# Nanobody interface edits against a Campylobacterota DUF306 protein

The starting design is a 113-residue nanobody that sits across several strands and adjoining loops of its target, a DUF306 domain-containing protein from Campylobacterota. All structures and binding outcomes here are computed predictions, not laboratory measurements.

Target: MLTSKTLITTLLVSLCTSYLTAQTKSVDLDEIDGNWHLRTMDGKEVRKARAILDFDAKHMRLSGFDGCNPISGELKKSADTRIFSKLSTTPSECRQSIHRYVRKRLHKTVKEGFTVTKAKQNGVEGILIKSASHELFLKWMSS

Starting design: QVQLQESGGGLVQPGGSLRLSCAASGTTYGLIFSGWYRQAPGKERELVASILRRGDPIYAESVEGRFTISRDNVKNTLYLQMNSLKPEDTAMYYCRDFFFESWGQGTQVTVSS

The predicted pose of the binder on its target:
């Protein structure tokens, strides 16, 4: 059954090709549905800003807190599988510099588009959000 | 499309307590992501507290430990329990629904000796 062995060899080459094309570790939104606390932004410790991202995968919505304001917006996917949104806010007083630092960069990150991967930083399991300009590490918030 | 009605404001002495309520009508899904703002005369409106879709609270630093936000999804009502009130808490308090982007009309809180 030489044809069967040839078919097996062809399948093995196809499996290797599939391995190469599946190396991007982006997660589905379903896998990150829920609340995530921002811990670092571009390597800077920012937990004091208390920023939170709330992914609603079922309704394709992002909500949360940008350090200064509650935020919400529709999630969209671009042709290159990046996720993005234009977040709306209700302006309010925002006095602390770390809170304003996070607000500015969070909005830019989400507007320009980002990818999400599972990650671990300093022993903490979380997600890494990366855009052209910024890198954010977030930890799951237990309900 | 969502109507919000605040109540529970009033005049109290320093150190007193009040409980604000905000009832939502026009939808069964109101106040899922909502909060309280306040505005004193001559000041910018500021966030006091909010509650996320999954129930996690966020507080302004000036009220943390004194105020508690909560939501009753059955009654479609948002609450703000305000304890240890100070004169600087004197303001008009507004309820906000962040998904529908709706405001209530406000309820006055006055803390004076």
């Amino acid at each position: 059954m030489l044809t069967s062995k040839t078919l097996i060899t062809t399948l093995l080459v196809s499996l290797c090709t599939s391995y190469l094309t599946a190396q991007t570790k982006s997660v589905d939104l379903d896998e990150i549905d829920g609340n995530w606390h921002l811990r670092t932004m571009d390597g800077k410790e920012v937990r004091k800003a208390r920023a939170i991202l709330d992914f609603d995968a079922k309704h394709m919505r992002l909500s949360g807190f940008d350090g200064c304001n509650p935020i919400s917006g529709e999630l969209k996917k671009s042709a290159d599988t990046r996720i993005f949104s234009k977040l709306s806010t209700t302006p309010s007083e925002c006095r602390q510099s770390i809170h304003r630092y996070v607000r500015k960069r969070l909005h830019k990150t989400v507007k320009e588009g980002f990818t999400v991967t599972k990650a671990k930083q300093n022993g903490v399991e979380g997600i890494l959000i990366k855009s052209a300009s910024h890198e954010l590490f977030l930890k799951w918030m237990s309900s | 499309q969502v109507q919000l009605q605040e109540s529970g404001g009033g005049l109290v002495q320093p150190g007193g307590s009040l409980r604000l309520s905000c009832a939502a009508s026009g939808t069964t899904y109101g106040l899922i992501f909502s909060g309280w703002y306040r505005q004193a005369p001559g000041k910018e409106r500021e966030l006091v507290a909010s509650i996320l879709r999954r129930g996690d609270p966020i507080y302004a630093e000036s009220v943390e430990g004194r105020f508690t936000i909560s939501r009753d999804n059955v009654k479609n009502t948002l609450y703000l329990q305000m304890n240890s009130l100070k004169p600087e808490d004197t303001a008009m308090y507004y309820c906000r629904d962040f998904f529908f982007e709706s405001w209530g009309q406000g309820t006055q809180v006055t803390v004076s000796s």

Numbering is sequential along each chain, without an antibody scheme. In the binder's CDR2, Arg53 and Arg54 meet an acidic patch formed by target Asp33, Asp54 and Asp56. Binder Phe33, Leu47 and Phe98 gather around target Pro70, while binder Tyr37, Arg96 and Trp103 contact target Thr90. Each variant is made from, and compared with, the best design so far, called the baseline.

## 1. L52A/I58K/F98W

L52A/I58K/F98W is predicted to be very harmful and is discarded. In the baseline, CDR2 Leu52 packs against target Ile52 and Gly64, CDR2 Ile58 against target Phe65, and CDR3 Phe98 against target Pro70. The variant cannot be placed reliably. Lost packing, added charge or extra bulk could each be responsible.

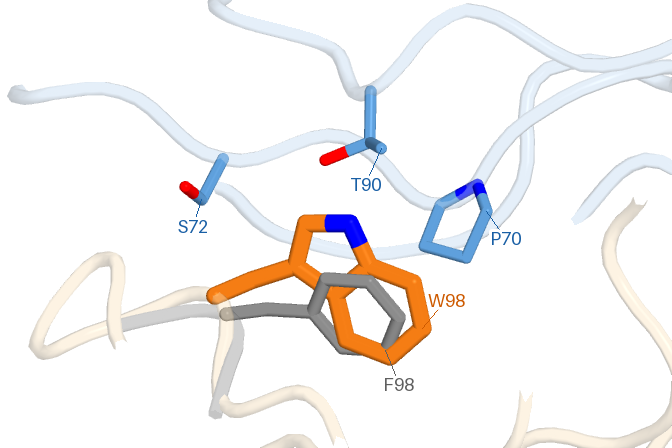
F98W overlaid on the baseline pose near target Pro70, Ser72 and Thr90, with the old side chain gray, the new orange and target residues blue. Here and below, any dashes link polar atoms that lie close in one sampled model; the text follows the consensus of the predictions, so the two can differ.

## 2. R53F/D56L/I58N

Predicted affinity decreases sharply with R53F/D56L/I58N in CDR2, so the baseline stays. Binder Arg53 normally forms salt bridges with target Asp54 and Asp56, and binder Asp56 hydrogen-bonds to target Asn35. Nonpolar side chains can do neither, while Asn58 puts a polar group where isoleucine meets target Phe65. No dependable pose emerges.

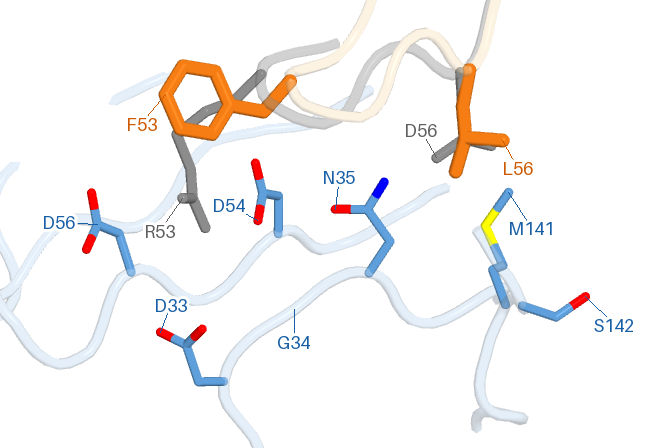
R53F/D56L overlaid on the baseline pose near target Asn35, Asp54, Asp56 and Met141.

## 3. R54Y/D56V/F99L

R54Y/D56V/F99L is predicted to be helpful and becomes the baseline. In CDR2, Tyr54 replaces a salt bridge to target Asp33 with a hydrogen bond and lies against target Gly34 and Ser143. Binder Arg53 now pairs with all three aspartates. Binder Val56 gives up the bond to target Asn35 but keeps contact with Met141, and CDR3 Leu99 only grazes target Arg61, Ser63 and Ser72, where phenylalanine packed. The rearranged charge pairing may explain the gain, though no edit is isolated.

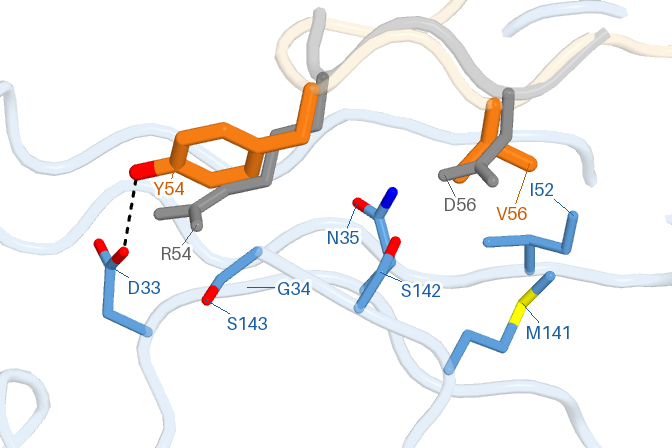
R54Y/D56V beside target Asp33, Gly34, Met141 and Ser143.

## 4. F33W/S50K/R96A

F33W/S50K/R96A brings a large decrease in predicted affinity and is dropped. It enlarges the CDR1 ring lying on target Ser63, Gly64, Pro70 and Ser72, adds a long, charged CDR2 side chain near Pro70, and removes the CDR3 arginine that hydrogen-bonds to target Thr90. Crowding is plausible, but the pose is too uncertain to tell.

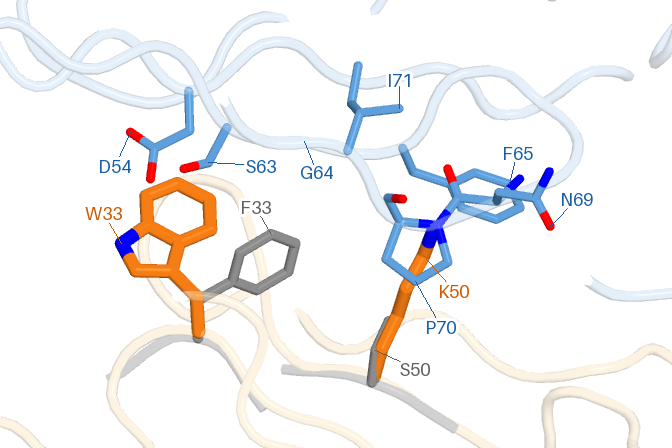
F33W/S50K overlaid on the baseline pose near target Ser63, Gly64 and Pro70.

## 5. L52Y

L52Y alone is predicted to be very harmful, and leucine stays. The CDR2 tyrosine keeps contact with target Gly64 but loses target Ile52, and new packing between binder Phe33 and target Ile71 does not compensate. The site appears to suit a compact aliphatic side chain better than a long aromatic one.

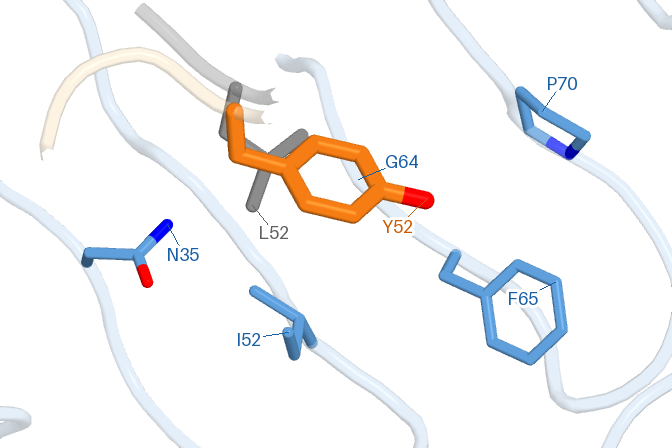
L52Y beside target Ile52, Gly64 and Phe65.

## 6. F33G

With F33G, predicted affinity decreases steeply, and the edit is rejected. The CDR1 phenylalanine covers target Ser63, Gly64, Pro70 and Ser72, whereas glycine makes no lasting contact. Removing the ring probably leaves a gap over these strands and may also loosen the binder's backbone.

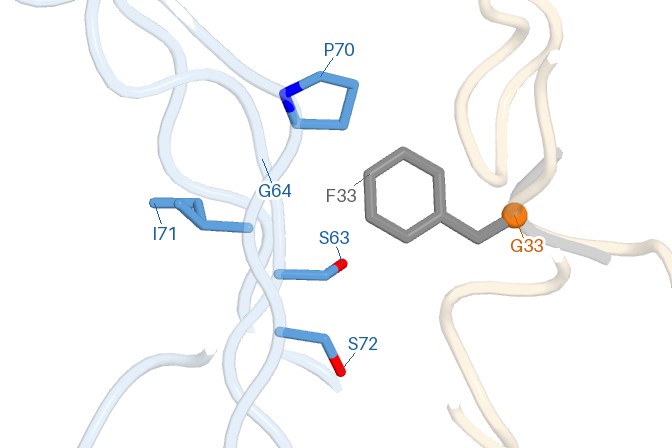
F33G beside target Ser63, Gly64, Pro70 and Ser72.

## 7. G30S/V56P/E101K

G30S/V56P/E101K is predicted to be strongly harmful and is not kept. The edited positions change little: CDR1 Ser30 stays off the target, CDR2 Pro56 still touches target Met141, and CDR3 Lys101 still hydrogen-bonds to target Ser88. However, binder Tyr54 shifts from target Asp33 and Gly34 to Asn35, suggesting that the rigid proline reshapes CDR2.

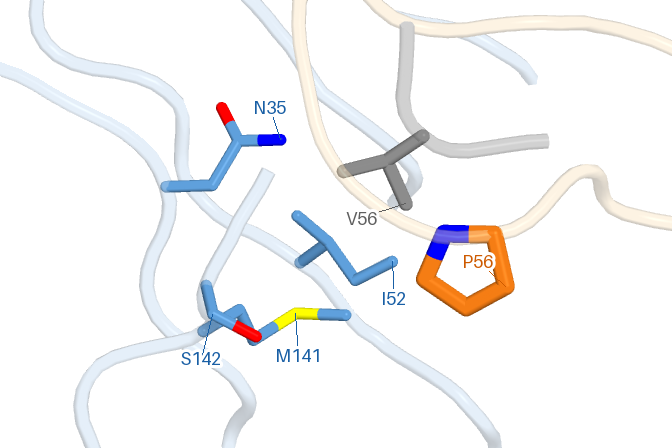
V56P beside target Asn35 and Met141.

## 8. Y29F/R53S/I58V

Predicted affinity decreases greatly for Y29F/R53S/I58V, leaving the baseline unchanged. No trustworthy complex results. CDR1 Tyr29 only brushes target His59, while valine shortens the CDR2 side chain lying against target Ile52 and Phe65. The likeliest cost is at binder position 53, where serine lacks the charge and reach to bridge the aspartates.

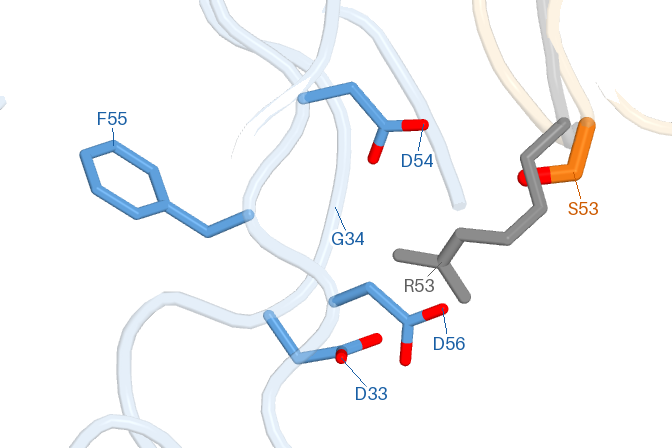
R53S overlaid on the baseline pose near target Asp33, Asp54 and Asp56.

## 9. E101K

E101K alone increases predicted affinity and is carried forward. The CDR3 glutamate hydrogen-bonds to target Ser88, which the lysine hardly reaches, so direct contacts do not explain the gain. Longer-range electrostatics may contribute. The result also points to G30S or V56P as the probable problem in variant 7.

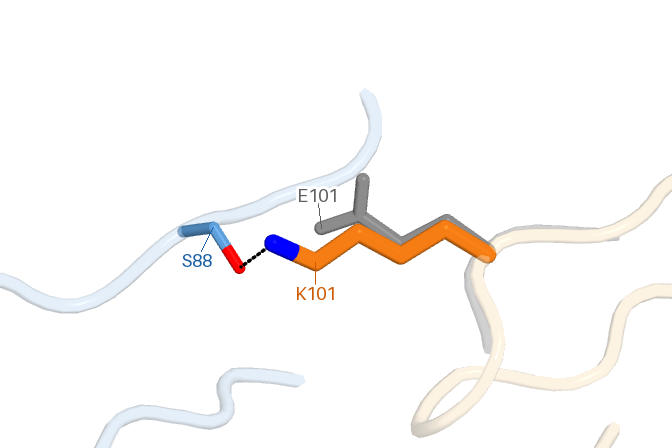
E101K beside target Ser88.

## 10. F33L/S50R/K101F

F33L/S50R/K101F is predicted to be severely harmful and is set aside. CDR1 loses its ring over target Ser63, Gly64 and Pro70, and CDR3 loses the newly added lysine. As in variant 4, a long cation replaces the binder's small Ser50 near target Pro70 and the pose becomes uncertain, hinting at limited room there.

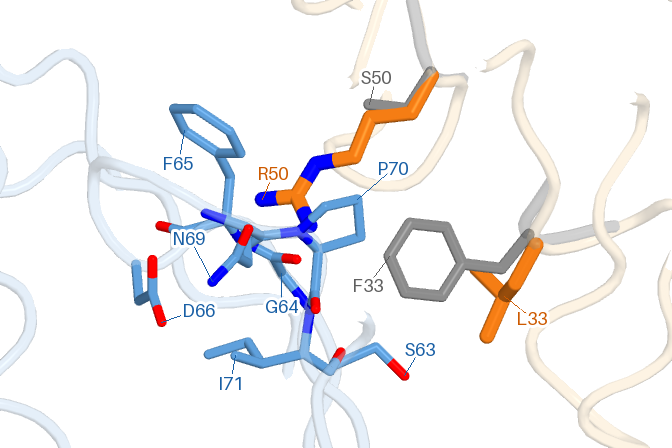
F33L/S50R overlaid on the baseline pose near target Ser63, Gly64 and Pro70.

## 11. F33H/S34A/P57T

Predicted affinity increases with F33H/S34A/P57T, which becomes the baseline. CDR1 His33, a smaller and more polar ring, retains only the contact with target Ser63. Neither CDR1 Ala34 nor CDR2 Thr57 steadily touches the target. Nearby, binder Leu52 gains packing against target Ser63, and binder Val56 against target Asn35. CDR2 may settle more closely, but the credit cannot be assigned to one edit.

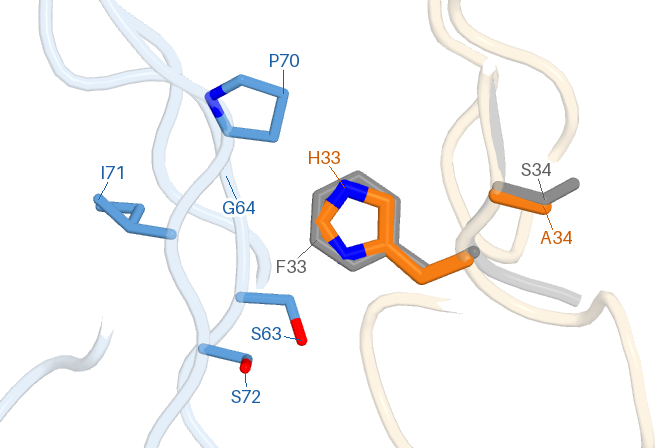
F33H/S34A beside target Ser63, Gly64 and Pro70.

## 12. R53L

R53L is predicted to be very harmful, so arginine is retained. This CDR2 residue forms salt bridges with target Asp33, Asp54 and Asp56 and hydrogen-bonds to the backbone of Phe55. Leucine's side chain offers none of these, and this single edit leaves no reliable pose, supporting a role for binder Arg53 as an anchor.

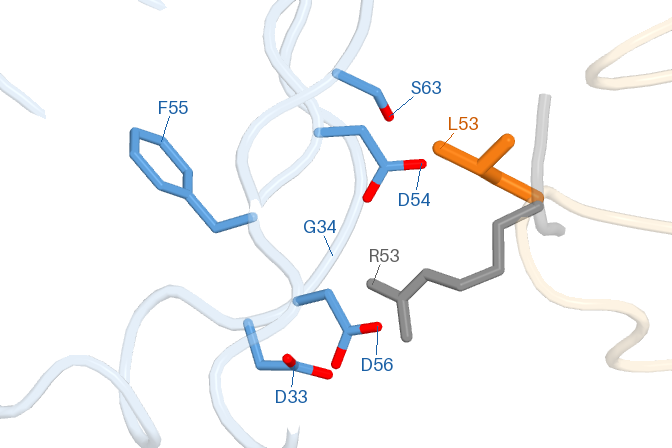
R53L beside target Asp33, Asp54, Phe55 and Asp56.

## 13. H33F/Y54R/V56P

H33F/Y54R/V56P decreases predicted affinity and is not adopted. CDR1 Phe33 adds packing against target Pro70 and Ile71, and CDR2 Arg54 forms salt bridges with target Asp33 and Asp54. Yet binder Arg53 loses its bridge to target Asp33, binder Pro56 lacks valine's contact with target Asn35, and binder Leu52 leaves target Ser63. The two arginines may compete for one acidic patch, although the other edits could also contribute.

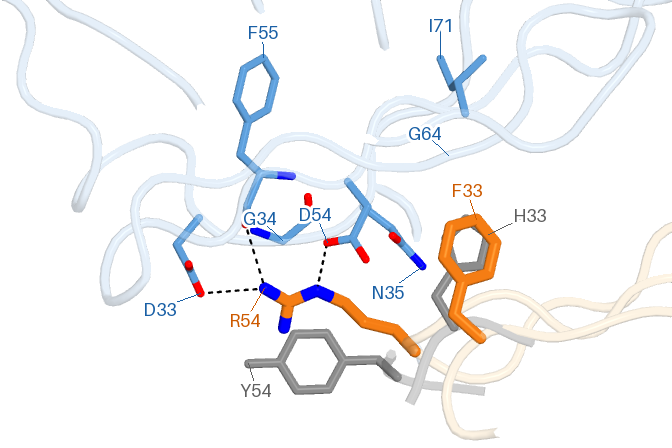
H33F/Y54R beside target Asp33, Asp54, Phe55 and Ile71.

## 14. I58L/F98L/L99P

A large decrease in predicted affinity follows I58L/F98L/L99P, and the baseline stands. CDR2 Ile58 normally rests on target Ile52 and Phe65, while CDR3 Phe98 covers target Pro70 and has a backbone hydrogen bond with Ser72. The variant has no convincing placement. Altered branching, loss of the ring or a proline-constrained CDR3 could each disturb the fit.

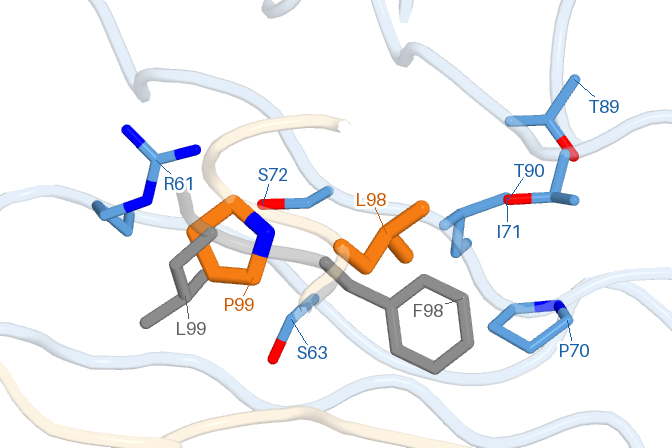
F98L/L99P beside target Arg61, Pro70 and Ser72.

## 15. L52D/V56P/R96N

L52D/V56P/R96N is predicted to be highly harmful and is discarded. In CDR2, aspartate puts a charge where leucine meets target Ile52, Ser63 and Gly64, and proline replaces the valine against target Asn35 and Met141. CDR3 Asn96 may be too short to reach target Thr90. Without a reliable pose, these explanations remain tentative.

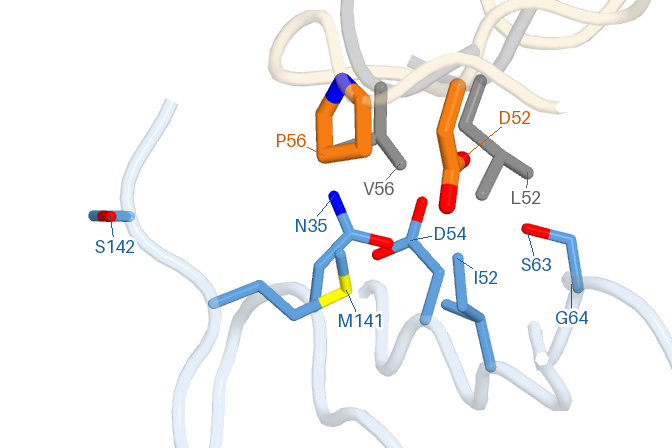
L52D/V56P beside target Asn35, Ile52, Gly64 and Met141.

## 16. L52Q/R53L/F98R

Predicted affinity decreases sharply with L52Q/R53L/F98R, which is rejected. The binder's placement is again unresolved. Losing the salt bridges of binder Arg53 is probably sufficient, given variant 12, so little can be concluded about the polar replacements facing target Ile52 and Pro70.

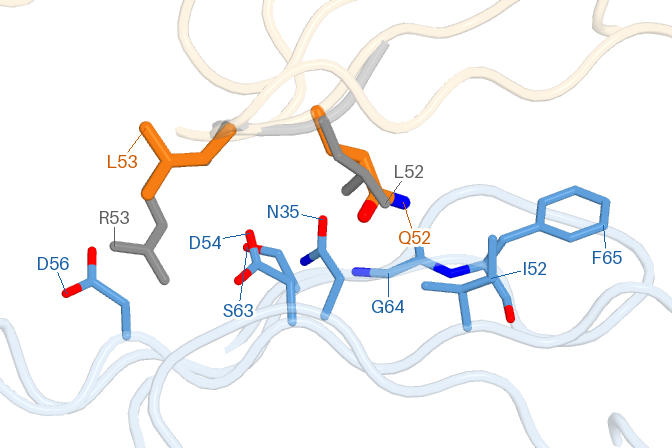
L52Q/R53L overlaid on the baseline pose near target Ile52, Asp54 and Asp56.

## Final design and target preferences

The best design is variant 11, which carries F33H/S34A/R54Y/D56V/P57T/F99L/E101K relative to the start. Its predicted affinity is far higher, and its interface is modelled with confidence.

Final design: QVQLQESGGGLVQPGGSLRLSCAASGTTYGLIHAGWYRQAPGKERELVASILRYGVTIYAESVEGRFTISRDNVKNTLYLQMNSLKPEDTAMYYCRDFLFKSWGQGTQVTVSS

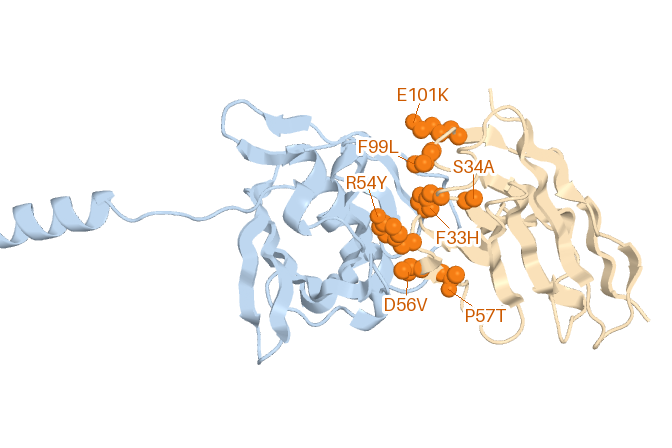
The final complex, with the target pale blue, the binder pale orange and side chains that differ from the start as orange spheres.

The predictions favor an arginine at binder position 53, engaging target Asp33, Asp54 and Asp56, beside a leucine at binder position 52 that fits against target Ile52, Ser63 and Gly64. They also favor a modest ring at binder position 33 and lysine over glutamate at 101. Binder His33, Tyr54 and Val56 are supported only in combination with other edits. The best design retains binder Ile58 against target Phe65, binder Phe98 against target Pro70 and binder Arg96 bonded to target Thr90, though none is tested alone.

The clearest things to avoid in the binder are loss of the charge at 53, tyrosine at 52 and glycine at 33. Proline at 56 and long cations at 50 also appear unfavorable, on the weaker evidence of combined edits.